Antibody variants against a bacterial thioredoxin

The target was a bacterial thioredoxin, a small protein that reduces disulfide bonds. The site covered the tryptophan-bearing loop at its active site, the start of the following helix, and the neighboring loops. Everything said here about binding, structures and outcomes alike, was computed rather than measured.

The target sequence was: MSTAIGEVNDDNFEREVLQSEEPVLVDFWAEWCAPCRALAPTVEALAMDWAERGRVVKLNVDDSPRTTARYDVRGIPTLILFKDGAEIERLLGAASKTEIVRKVDPYMGRNVN

The starting antibody Fv was: VH: QVQLQESGPGLVKPSETLSLTCTVSGFSINLADNHWVRQAPGKGLEWLGVINNLGDTFYNTPFTSRLTISVDTSKNQFSLKLSSVTAADTAVYYCARLPERREVHWGQGTLVTVSS VL: EIVLTQSPDFQSVTPKEKVTITCRASQSIGNKLHWYQQKPDQSPKLLIKHASTLVSGIPSRFSGSGSGTDFTLTINSLEAEDAATYYCQQSGGAEETFGQGTKLEIK

Predicted starting complex, target first:
């Protein structure tokens, strides 16, 4: 697996996501989730594309019930963009690459044309 | 305690649409994948497709043009429609939750016969 | 599309014998292979998940092995009640397809 996507959980979410100096897109997922498996290549590609502009991390909802409940994640896959300690955007379901980019890219760091 | 129950007409005419509903009790369909599987008489299990509570669907490739799976989270239900049916679509239809880290549950199955 | 091919399609077996059923995937699925037992007029019953993990309540005479593309279900001392059809099922991709089945009958 590429090192482009980090893993977060209930124990490190505050440090890795909320206190991050970069925008962080969090992929809420689980092993049993077929749409999550179908979305994974898209999320991995975006993590590489954004590598110097922001971070992409994964959170397994079976292993992190407190964070899952905190953000009221009632279905997966769910992507949540965090910036400066706050939720900025949310995408429900297996969204297309185009839709993810449209909602998230404006908040990612500097343009490197 | 967790139960899945299939319901719908047991007889469907050729060229019409087969329609079934799975009612889930004892468990919320939130944070879950919900599957349809069928079995023609004397034949093996055939996976049809999956839907989650957000409406994401994936269908077995031969069925992509005829199959629609839908979800109604307020009723804790998900449904199947298979269009343009023929005798080959005669089968027992199961709704199910399939394995990964979750418990596996199957409905009791409902026979749908396609006949004139 | 990931295709699962089981072998054999049918086997007539004597009680107390060891039975081996195989499942081959058309591409690697890691350990995402599960085994079911189905008796006539019943819903399928999960025996083994993730290639080798025995489900709670299933007799220890059942075991599973393999990874990648080649998987095996073993019954280490067949009981009369084990006469059934056995299916493998994969969750390696978004489609969660089944093998064609292996029917076991008692001689």
């Amino acid at each position: 697996m590429s090192t482009a996507i980090g893993e977060v959980n209930d124990d490190n979410f505050e440090r890795e996501v909320l206190q991050s100096e970069e925008p962080v897109l969090v992929d809420f997922w689980a092993e049993w989730c077929a749409p999550c498996r179908a979305l994974a290549p898209t999320v991995e590609a975006l993590a590489m594309d954004w590598a110097e502009r922001g971070r992409v991390v994964k959170l397994n909802v079976d292993d992190s019930p407190r964070t899952t409940a905190r953000y009221d994640v009632r279905g997966i896959p769910t992507l949540i963009l965090f910036k400066d300690g706050a939720e900025i955007e949310r995408l429900l379901g297996a969204a297309s690459k185009t839709e993810i980019v449209r909602k998230v890219d404006p908040y990612m760091g500097r343009n490197v044309n | 305690q967790v139960q899945l129950q299939e319901s719908g007409p047991g007889l469907v005419k050729p060229s019409e649409t087969l329609s079934l509903t799975c009612t889930v009790s004892g468990f919320s369909i939130n944070l879950a994948d919900n599957h349809w599987v069928r079995q023609a008489p004397g034949k093996g299990l055939e996976w049809l497709g999956v839907i989650n509570n957000l409406g994401d669907t994936f269908y077995n490739t031969p069925f992509t043009s005829r199959l629609t799976i839908s979800v109604d989270t307020s009723k804790n239900q998900f449904s199947l429609k298979l269009s343009s049916v023929t005798a080959a679509d005669t089968a027992v239809y199961y709704c199910a939750r399939l394995p990964e880290r979750r418990e596996v549950h199957w409905g009791q199955g409902t026979l749908v016969t396609v006949s004139s | 599309e990931i295709v699962l091919t089981q072998s054999p399609d049918f086997q007539s077996v004597t009680p107390k014998e060891k039975v081996t059923i195989t499942c081959r995937a058309s591409q690697s699925i890691g350990n995402k292979l599960h085994w079911y037992q189905q008796k006539p007029d019943q819903s399928p019953k999960l025996l083994i998940k993730h290639a080798s993990t025995l489900v709670s309540g299933i007799p220890s005479r059942f075991s599973g092995s393999g990874s990648g593309t080649d998987f095996t279900l073993t019954i280490n001392s067949l009981e009369a009640e084990d006469a059934a059809t056995y299916y493998c099922q994969q969750s390696g991709g978004a489609e969660e397809t089944f093998g064609q089945g292996t029917k076991l009958e008692i001689k």

Antibody residues carry H: or L: for the heavy or light chain, target residues have no prefix, and numbering is sequential along each chain. Each mutant was built on, and compared with, the best design so far, called the template.

The first mutant, H:Asp56→Pro, was far inferior by the score. In CDR-H2, the aspartate had rested against Pro35, Gly93 and Ala94 and hydrogen-bonded to the Ala94 backbone. The mutant could not be placed reliably on the target. Proline has no polar side chain and restricts the loop, and either could have mattered.

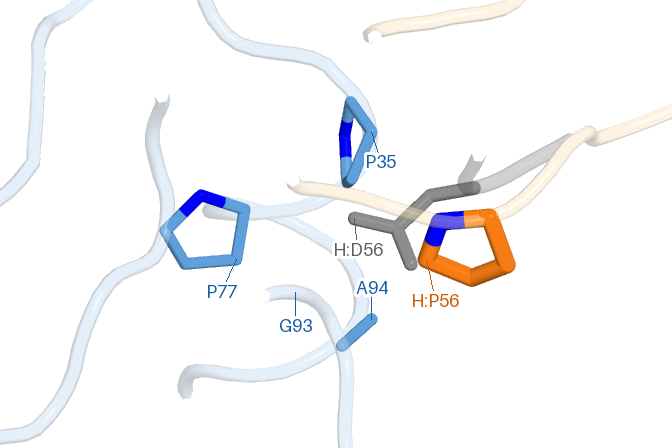
H:Asp56→Pro overlaid on the template's pose near Pro35, Gly93 and Ala94, with the old side chain gray, the new one orange and target residues blue. Only one of the repeated predictions is pictured each time, with dashes for its possible hydrogen bonds; some don't hold up in repeat predictions, and the text doesn't count them.

H:Asp33→Tyr + H:Arg101→His also proved far inferior. H:Asp33, in CDR-H1, had lain against Trp32 and Cys33 and bonded to the Ala34 backbone, while H:Arg101, in CDR-H3, had touched Glu31 and formed a salt bridge with Asp63. No dependable complex emerged, and the cost could not be divided between the substitutions.

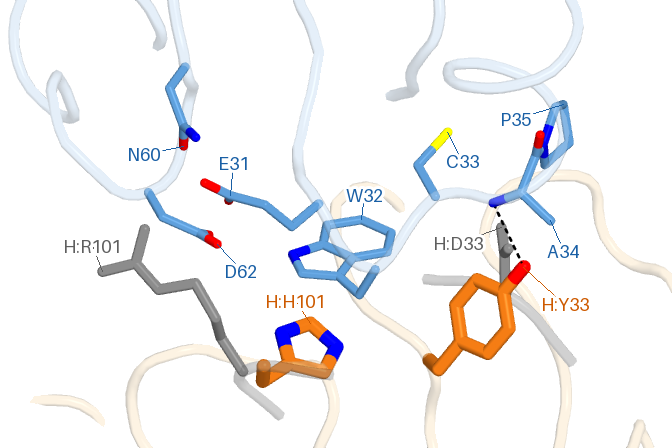
H:Asp33→Tyr + H:Arg101→His, with Glu31, Trp32, Cys33, Ala34 and Asp62.

H:Asp33→Gly, made alone, scored far below the template and left the binding mode uncertain. Ala34 begins a helix, where exposed backbone NH groups make good partners for a carboxylate. Removing the side chain probably cost both that interaction and the packing against Trp32 and Cys33.

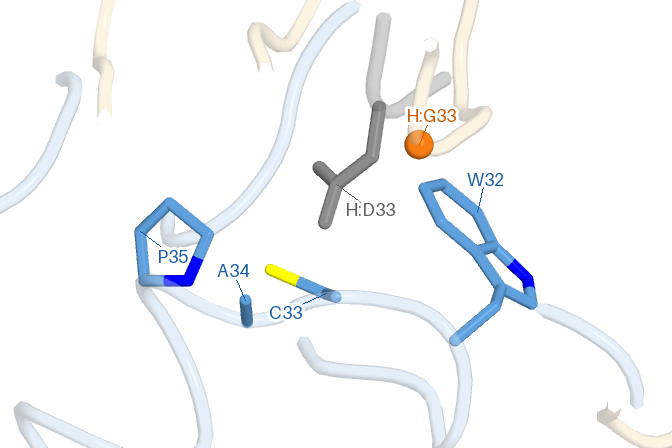
H:Asp33→Gly beside Trp32, Cys33, Ala34 and Pro35.

The pair H:Asn53→Thr + H:Glu100→Arg was far inferior by the score. H:Asn53 had hydrogen-bonded to the Arg74 backbone, and H:Glu100 had sat against Trp32 and the like-charged Glu31. Arginine might have been expected to relieve that repulsion, but no trustworthy pose resulted. Its bulk, threonine's shorter reach, or both may have been responsible.

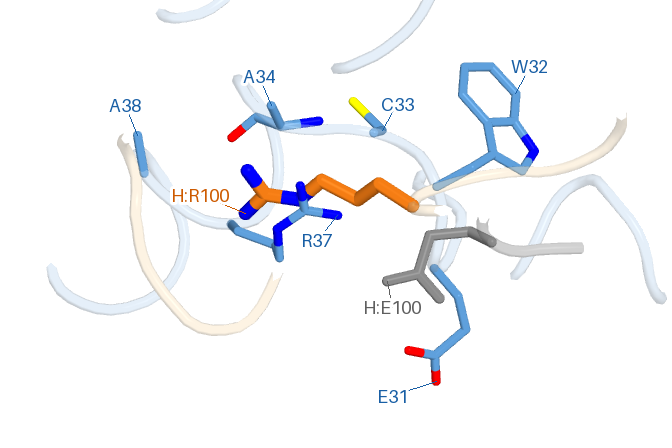
H:Glu100→Arg overlaid on the template's pose, with Glu31, Trp32 and Arg37.

With H:Asn30→Asp + H:Asp33→Ser, the design was again far inferior. H:Asn30 had only grazed Arg74, whereas H:Asp33 had engaged the start of the helix. The mutant's contacts were unresolved, but the glycine result made loss of H:Asp33 the likelier cause.

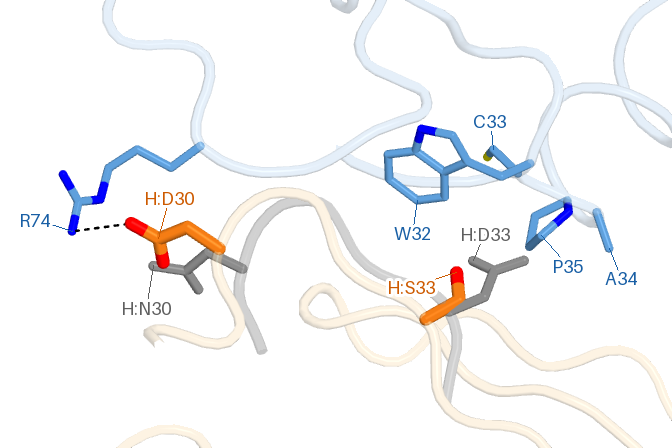
H:Asn30→Asp + H:Asp33→Ser, with Trp32, Cys33, Ala34 and Arg74.

H:Asn52→Val gave a far inferior score. This CDR-H2 asparagine had hydrogen-bonded to the backbone of Ile76, which valine's side chain cannot do. The lack of a convincing pose was consistent with a need for a compact polar group here.

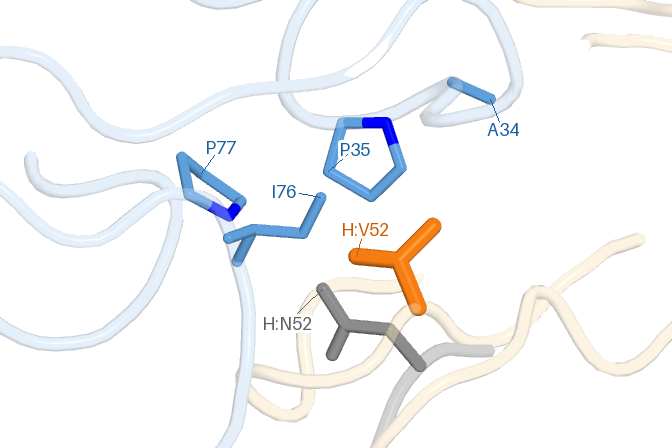
H:Asn52→Val overlaid on the template's pose near Pro35, Ile76 and Pro77.

In CDR-L3, L:Gly93→Ala was about level with the template by the score and was not kept. Both residues made a backbone hydrogen bond to Arg37. Since that bond used the antibody's main chain, an added methyl group apparently mattered little.

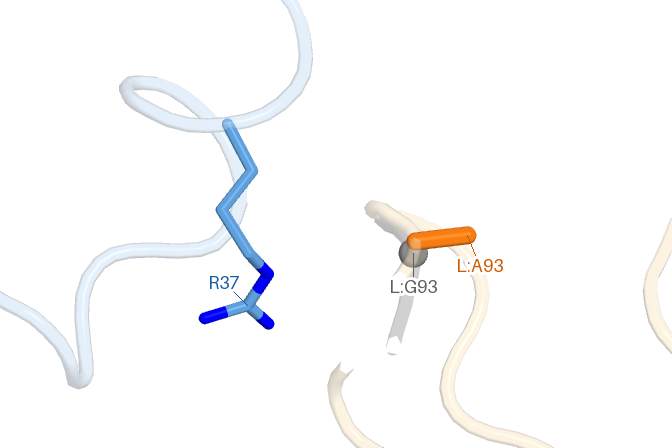
L:Gly93→Ala next to Arg37.

H:Asn53→Ile came out far inferior. An amide that had bonded to the Arg74 backbone gave way to a branched hydrocarbon, and the antibody no longer had a well-defined position. This suggested that losing H:Asn53 could also have been enough to explain the earlier pair containing threonine.

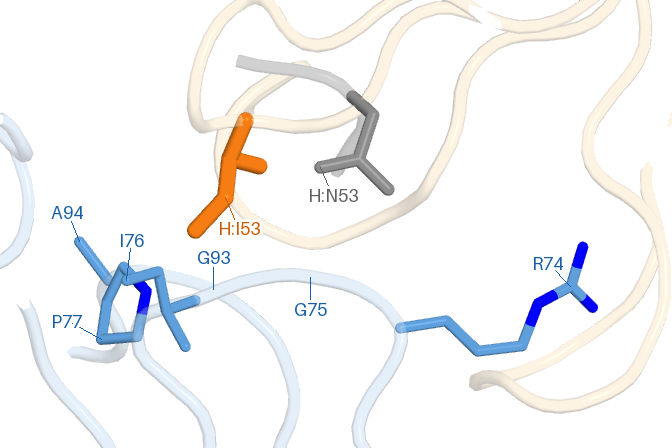
H:Asn53→Ile, with Arg74, Gly75 and Ile76.

The score placed H:Asp56→Glu far below the template. Glutamate kept the charge and added just one methylene, yet no reliable complex was predicted. Together with the proline result, this implied that the fit beside Pro35 and Gly93, and the bond to Ala94, depended on aspartate's particular geometry.

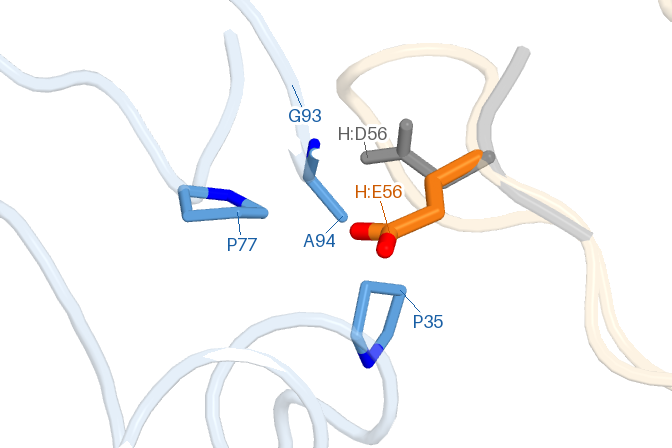
H:Asp56→Glu overlaid on the template's pose near Pro35, Gly93 and Ala94.

H:Phe58→Val was far superior by the score and became the template. The CDR-H2 phenylalanine had leaned on Pro35 and Ala38, while valine sat against Ala34 and Pro35. Elsewhere, L:Ala94 now met Ala38, and H:Glu100 was no longer close to Glu31. The smaller hydrophobic side chain may have let both chains settle more comfortably around the helix.

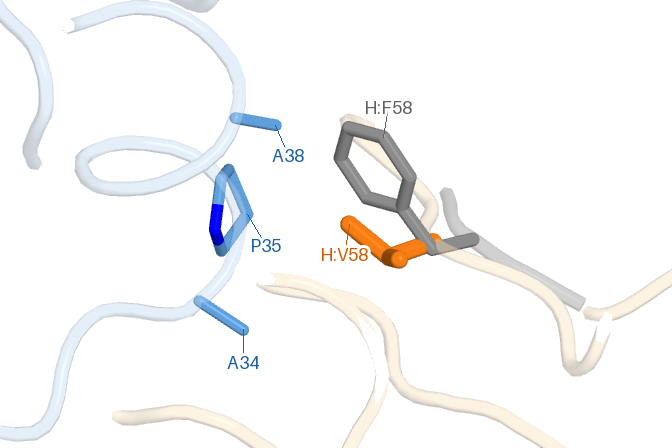
H:Phe58→Val beside Ala34, Pro35 and Ala38.

On the new template, H:Asp33→Arg was far inferior. A long, positive side chain replaced the short acid beside Trp32, Cys33 and Ala34, and the pose became uncertain. Both its size and its charge seemed ill-suited to the start of a helix.

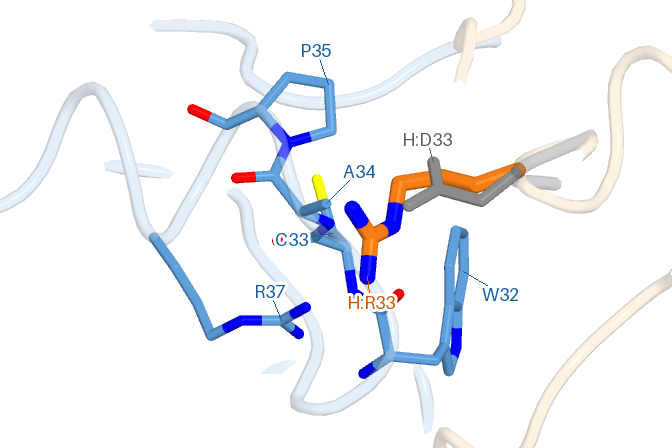
H:Asp33→Arg overlaid on the template's pose, with Trp32, Cys33, Ala34 and Arg37.

H:Asn52→Tyr likewise ranked far inferior, with no credible placement on the target. Tyrosine can form hydrogen bonds, but its hydroxyl lies beyond a large ring. Like valine, it probably could not reproduce asparagine's short link to the Ile76 backbone.

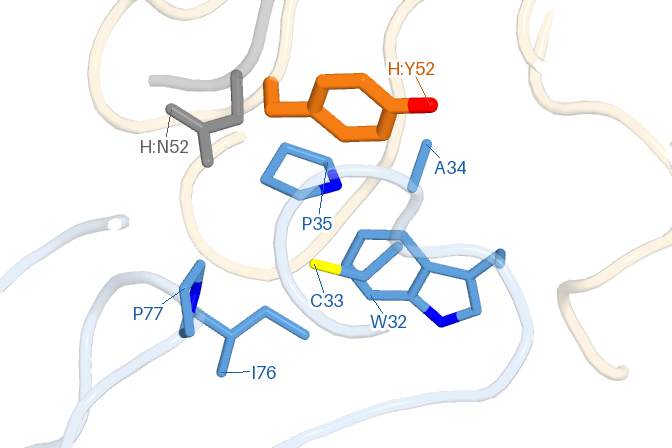
H:Asn52→Tyr, with Trp32, Pro35, Ile76 and Pro77.

The double mutant H:Leu31→Asn + H:Asp56→Met was far inferior by the score. Leucine had packed along Arg74, Gly75 and Ile76, whereas asparagine only brushed Trp32, Arg74 and Gly75. Methionine kept the contacts with Pro35, Gly93 and Ala94 and added Pro77, but lost the bond to the Ala94 backbone. The extra nonpolar contact apparently did not offset the two losses, whose separate costs remained unknown.

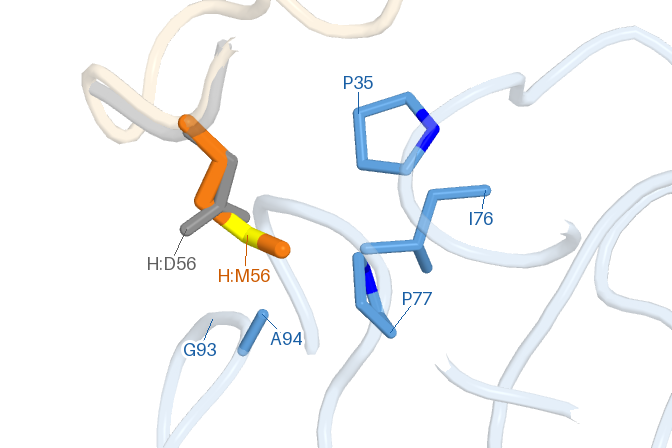
H:Asp56→Met among Pro35, Pro77, Gly93 and Ala94.

H:Ala32→Lys + H:Asp33→Arg scored as far inferior. The alanine had made only marginal contact with Trp32, and the new side chains could not be located with confidence. Arginine at H:33 had already been damaging alone, so little could be inferred about the lysine.

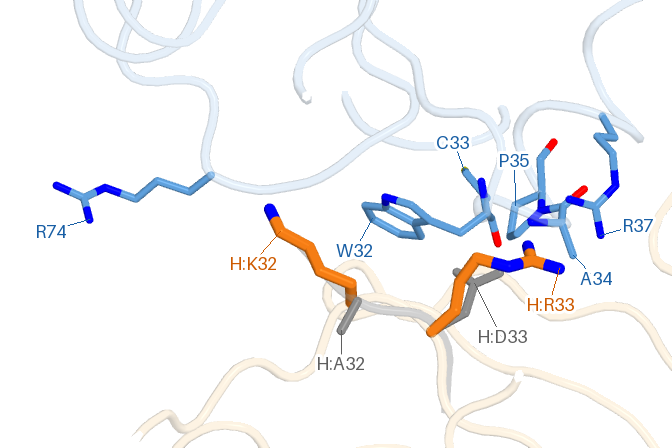
H:Ala32→Lys + H:Asp33→Arg overlaid on the template's pose near Trp32, Cys33, Ala34 and Arg74.

Combining H:Asp33→Asn + H:Leu54→Val produced a far inferior mutant with an unresolved interface. Asparagine kept aspartate's shape but removed its charge near Ala34, and valine shortened a side chain that had covered Gly75, Ile76 and Gly93. A need for the charge was plausible, although this pair did not isolate it.

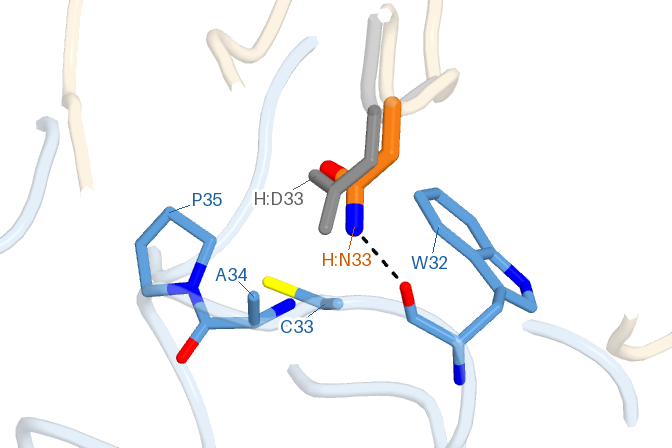
H:Asp33→Asn beside Trp32, Cys33, Ala34 and Pro35.

By the score, H:Asn52→Leu + H:Glu100→Tyr was far inferior too. In this template H:Glu100 only skimmed Trp32, while H:Asn52 still bonded to the Ile76 backbone. No secure pose was found, and the earlier substitutions at H:52 pointed to the missing amide without clearing the tyrosine.

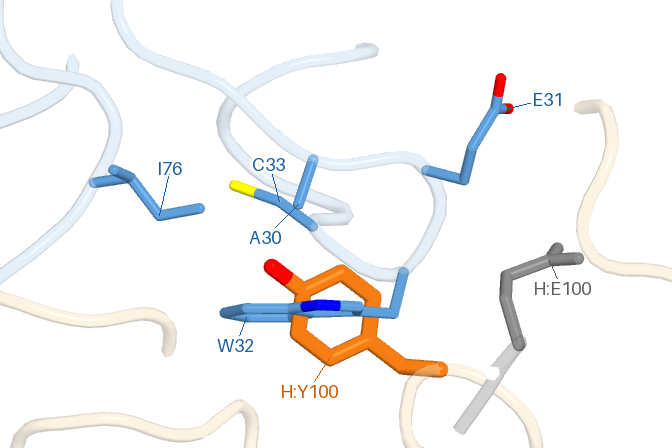
H:Glu100→Tyr overlaid on the template's pose, with Glu31, Trp32 and Ile76.

H:Pro99→Ser + L:Gly92→Tyr was superior by the score, and both substitutions were carried forward. In CDR-H3, serine packed against Trp32, which proline had scarcely reached. Tyrosine, like the glycine before it, only grazed Arg37, and H:Glu100 moved back near the like-charged Glu31. A more pliable CDR-H3 may have fitted the tryptophan better, but neither substitution was tested alone.

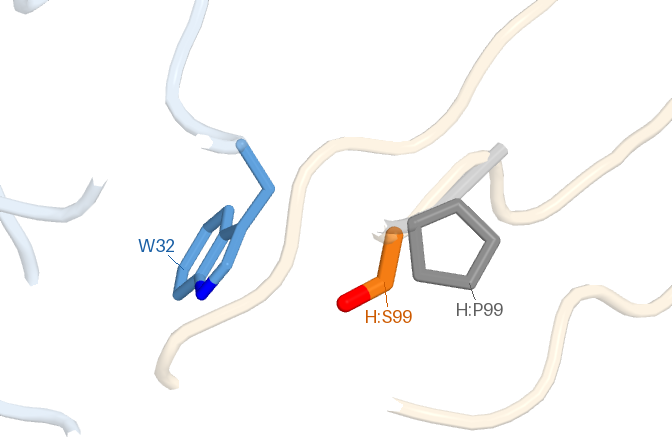
H:Pro99→Ser next to Trp32.

L:Ser91→Thr was superior to that template and was kept. Threonine preserved the backbone hydrogen bond to Arg37 and added a hydrogen bond to Glu31. Elsewhere, H:Leu54 reached Leu92, and H:Ser99 and H:Arg101 gained backbone hydrogen bonds to Trp32 and Asp62, respectively. H:Glu100 no longer sat close to Glu31, while H:Arg101 gave up its salt bridge with Asp63. The benefit may therefore have come from a broader adjustment as well as the local bond.

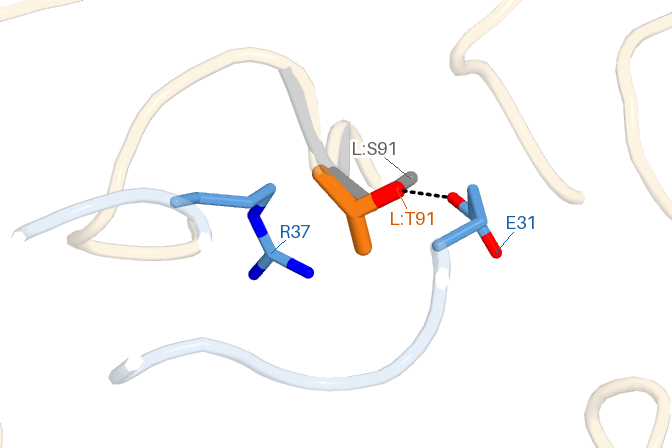
L:Ser91→Thr, with Glu31 and Arg37.

The best design overall thus carried H:Phe58→Val + H:Pro99→Ser + L:Ser91→Thr + L:Gly92→Tyr. It was far superior to the start by the score, and its interface was predicted with confidence.

Its sequence was: VH: QVQLQESGPGLVKPSETLSLTCTVSGFSINLADNHWVRQAPGKGLEWLGVINNLGDTVYNTPFTSRLTISVDTSKNQFSLKLSSVTAADTAVYYCARLSERREVHWGQGTLVTVSS VL: EIVLTQSPDFQSVTPKEKVTITCRASQSIGNKLHWYQQKPDQSPKLLIKHASTLVSGIPSRFSGSGSGTDFTLTINSLEAEDAATYYCQQTYGAEETFGQGTKLEIK

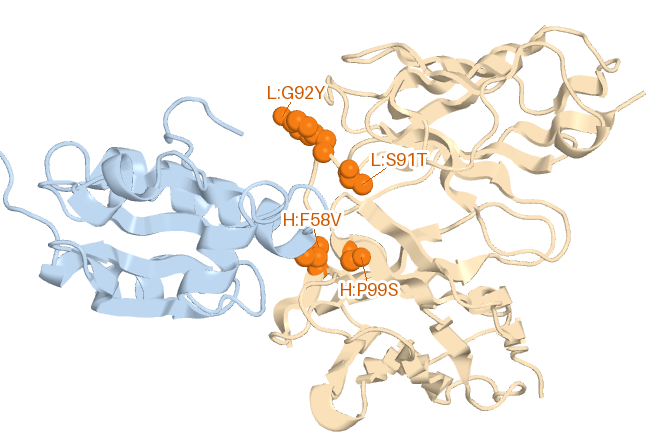
The whole final complex, with the target pale blue, the antibody pale orange and side chains that differ from the start as orange spheres.

Above all, the predictions favored short polar side chains matched to thioredoxin's exposed backbone: H:Asp33 at Ala34, H:Asn52 at Ile76, H:Asn53 at Arg74 and H:Asp56 at Ala94. Around them lay aliphatic packing, with H:Leu31 and H:Leu54 over Gly75 and Ile76, and valine preferred to phenylalanine at H:58 beside the helix. Threonine was favored over serine at L:91, while H:Ser99 and L:Tyr92 were supported only as a pair. At the charged edge of the final model, Glu31 was met by L:Thr91, L:His50 and a salt bridge from H:Arg102. Arg37 paired with L:Glu96 and the CDR-L3 backbone, although it also lay near the like-charged H:Arg102.

What the predictions disfavored was replacing any of those four aspartates and asparagines. Every mutant that did so was far inferior, whether the new residue was smaller, bulkier, hydrophobic, oppositely charged or merely one methylene longer. The gains in predicted binding came from leaving those four in place and adjusting the fit around them.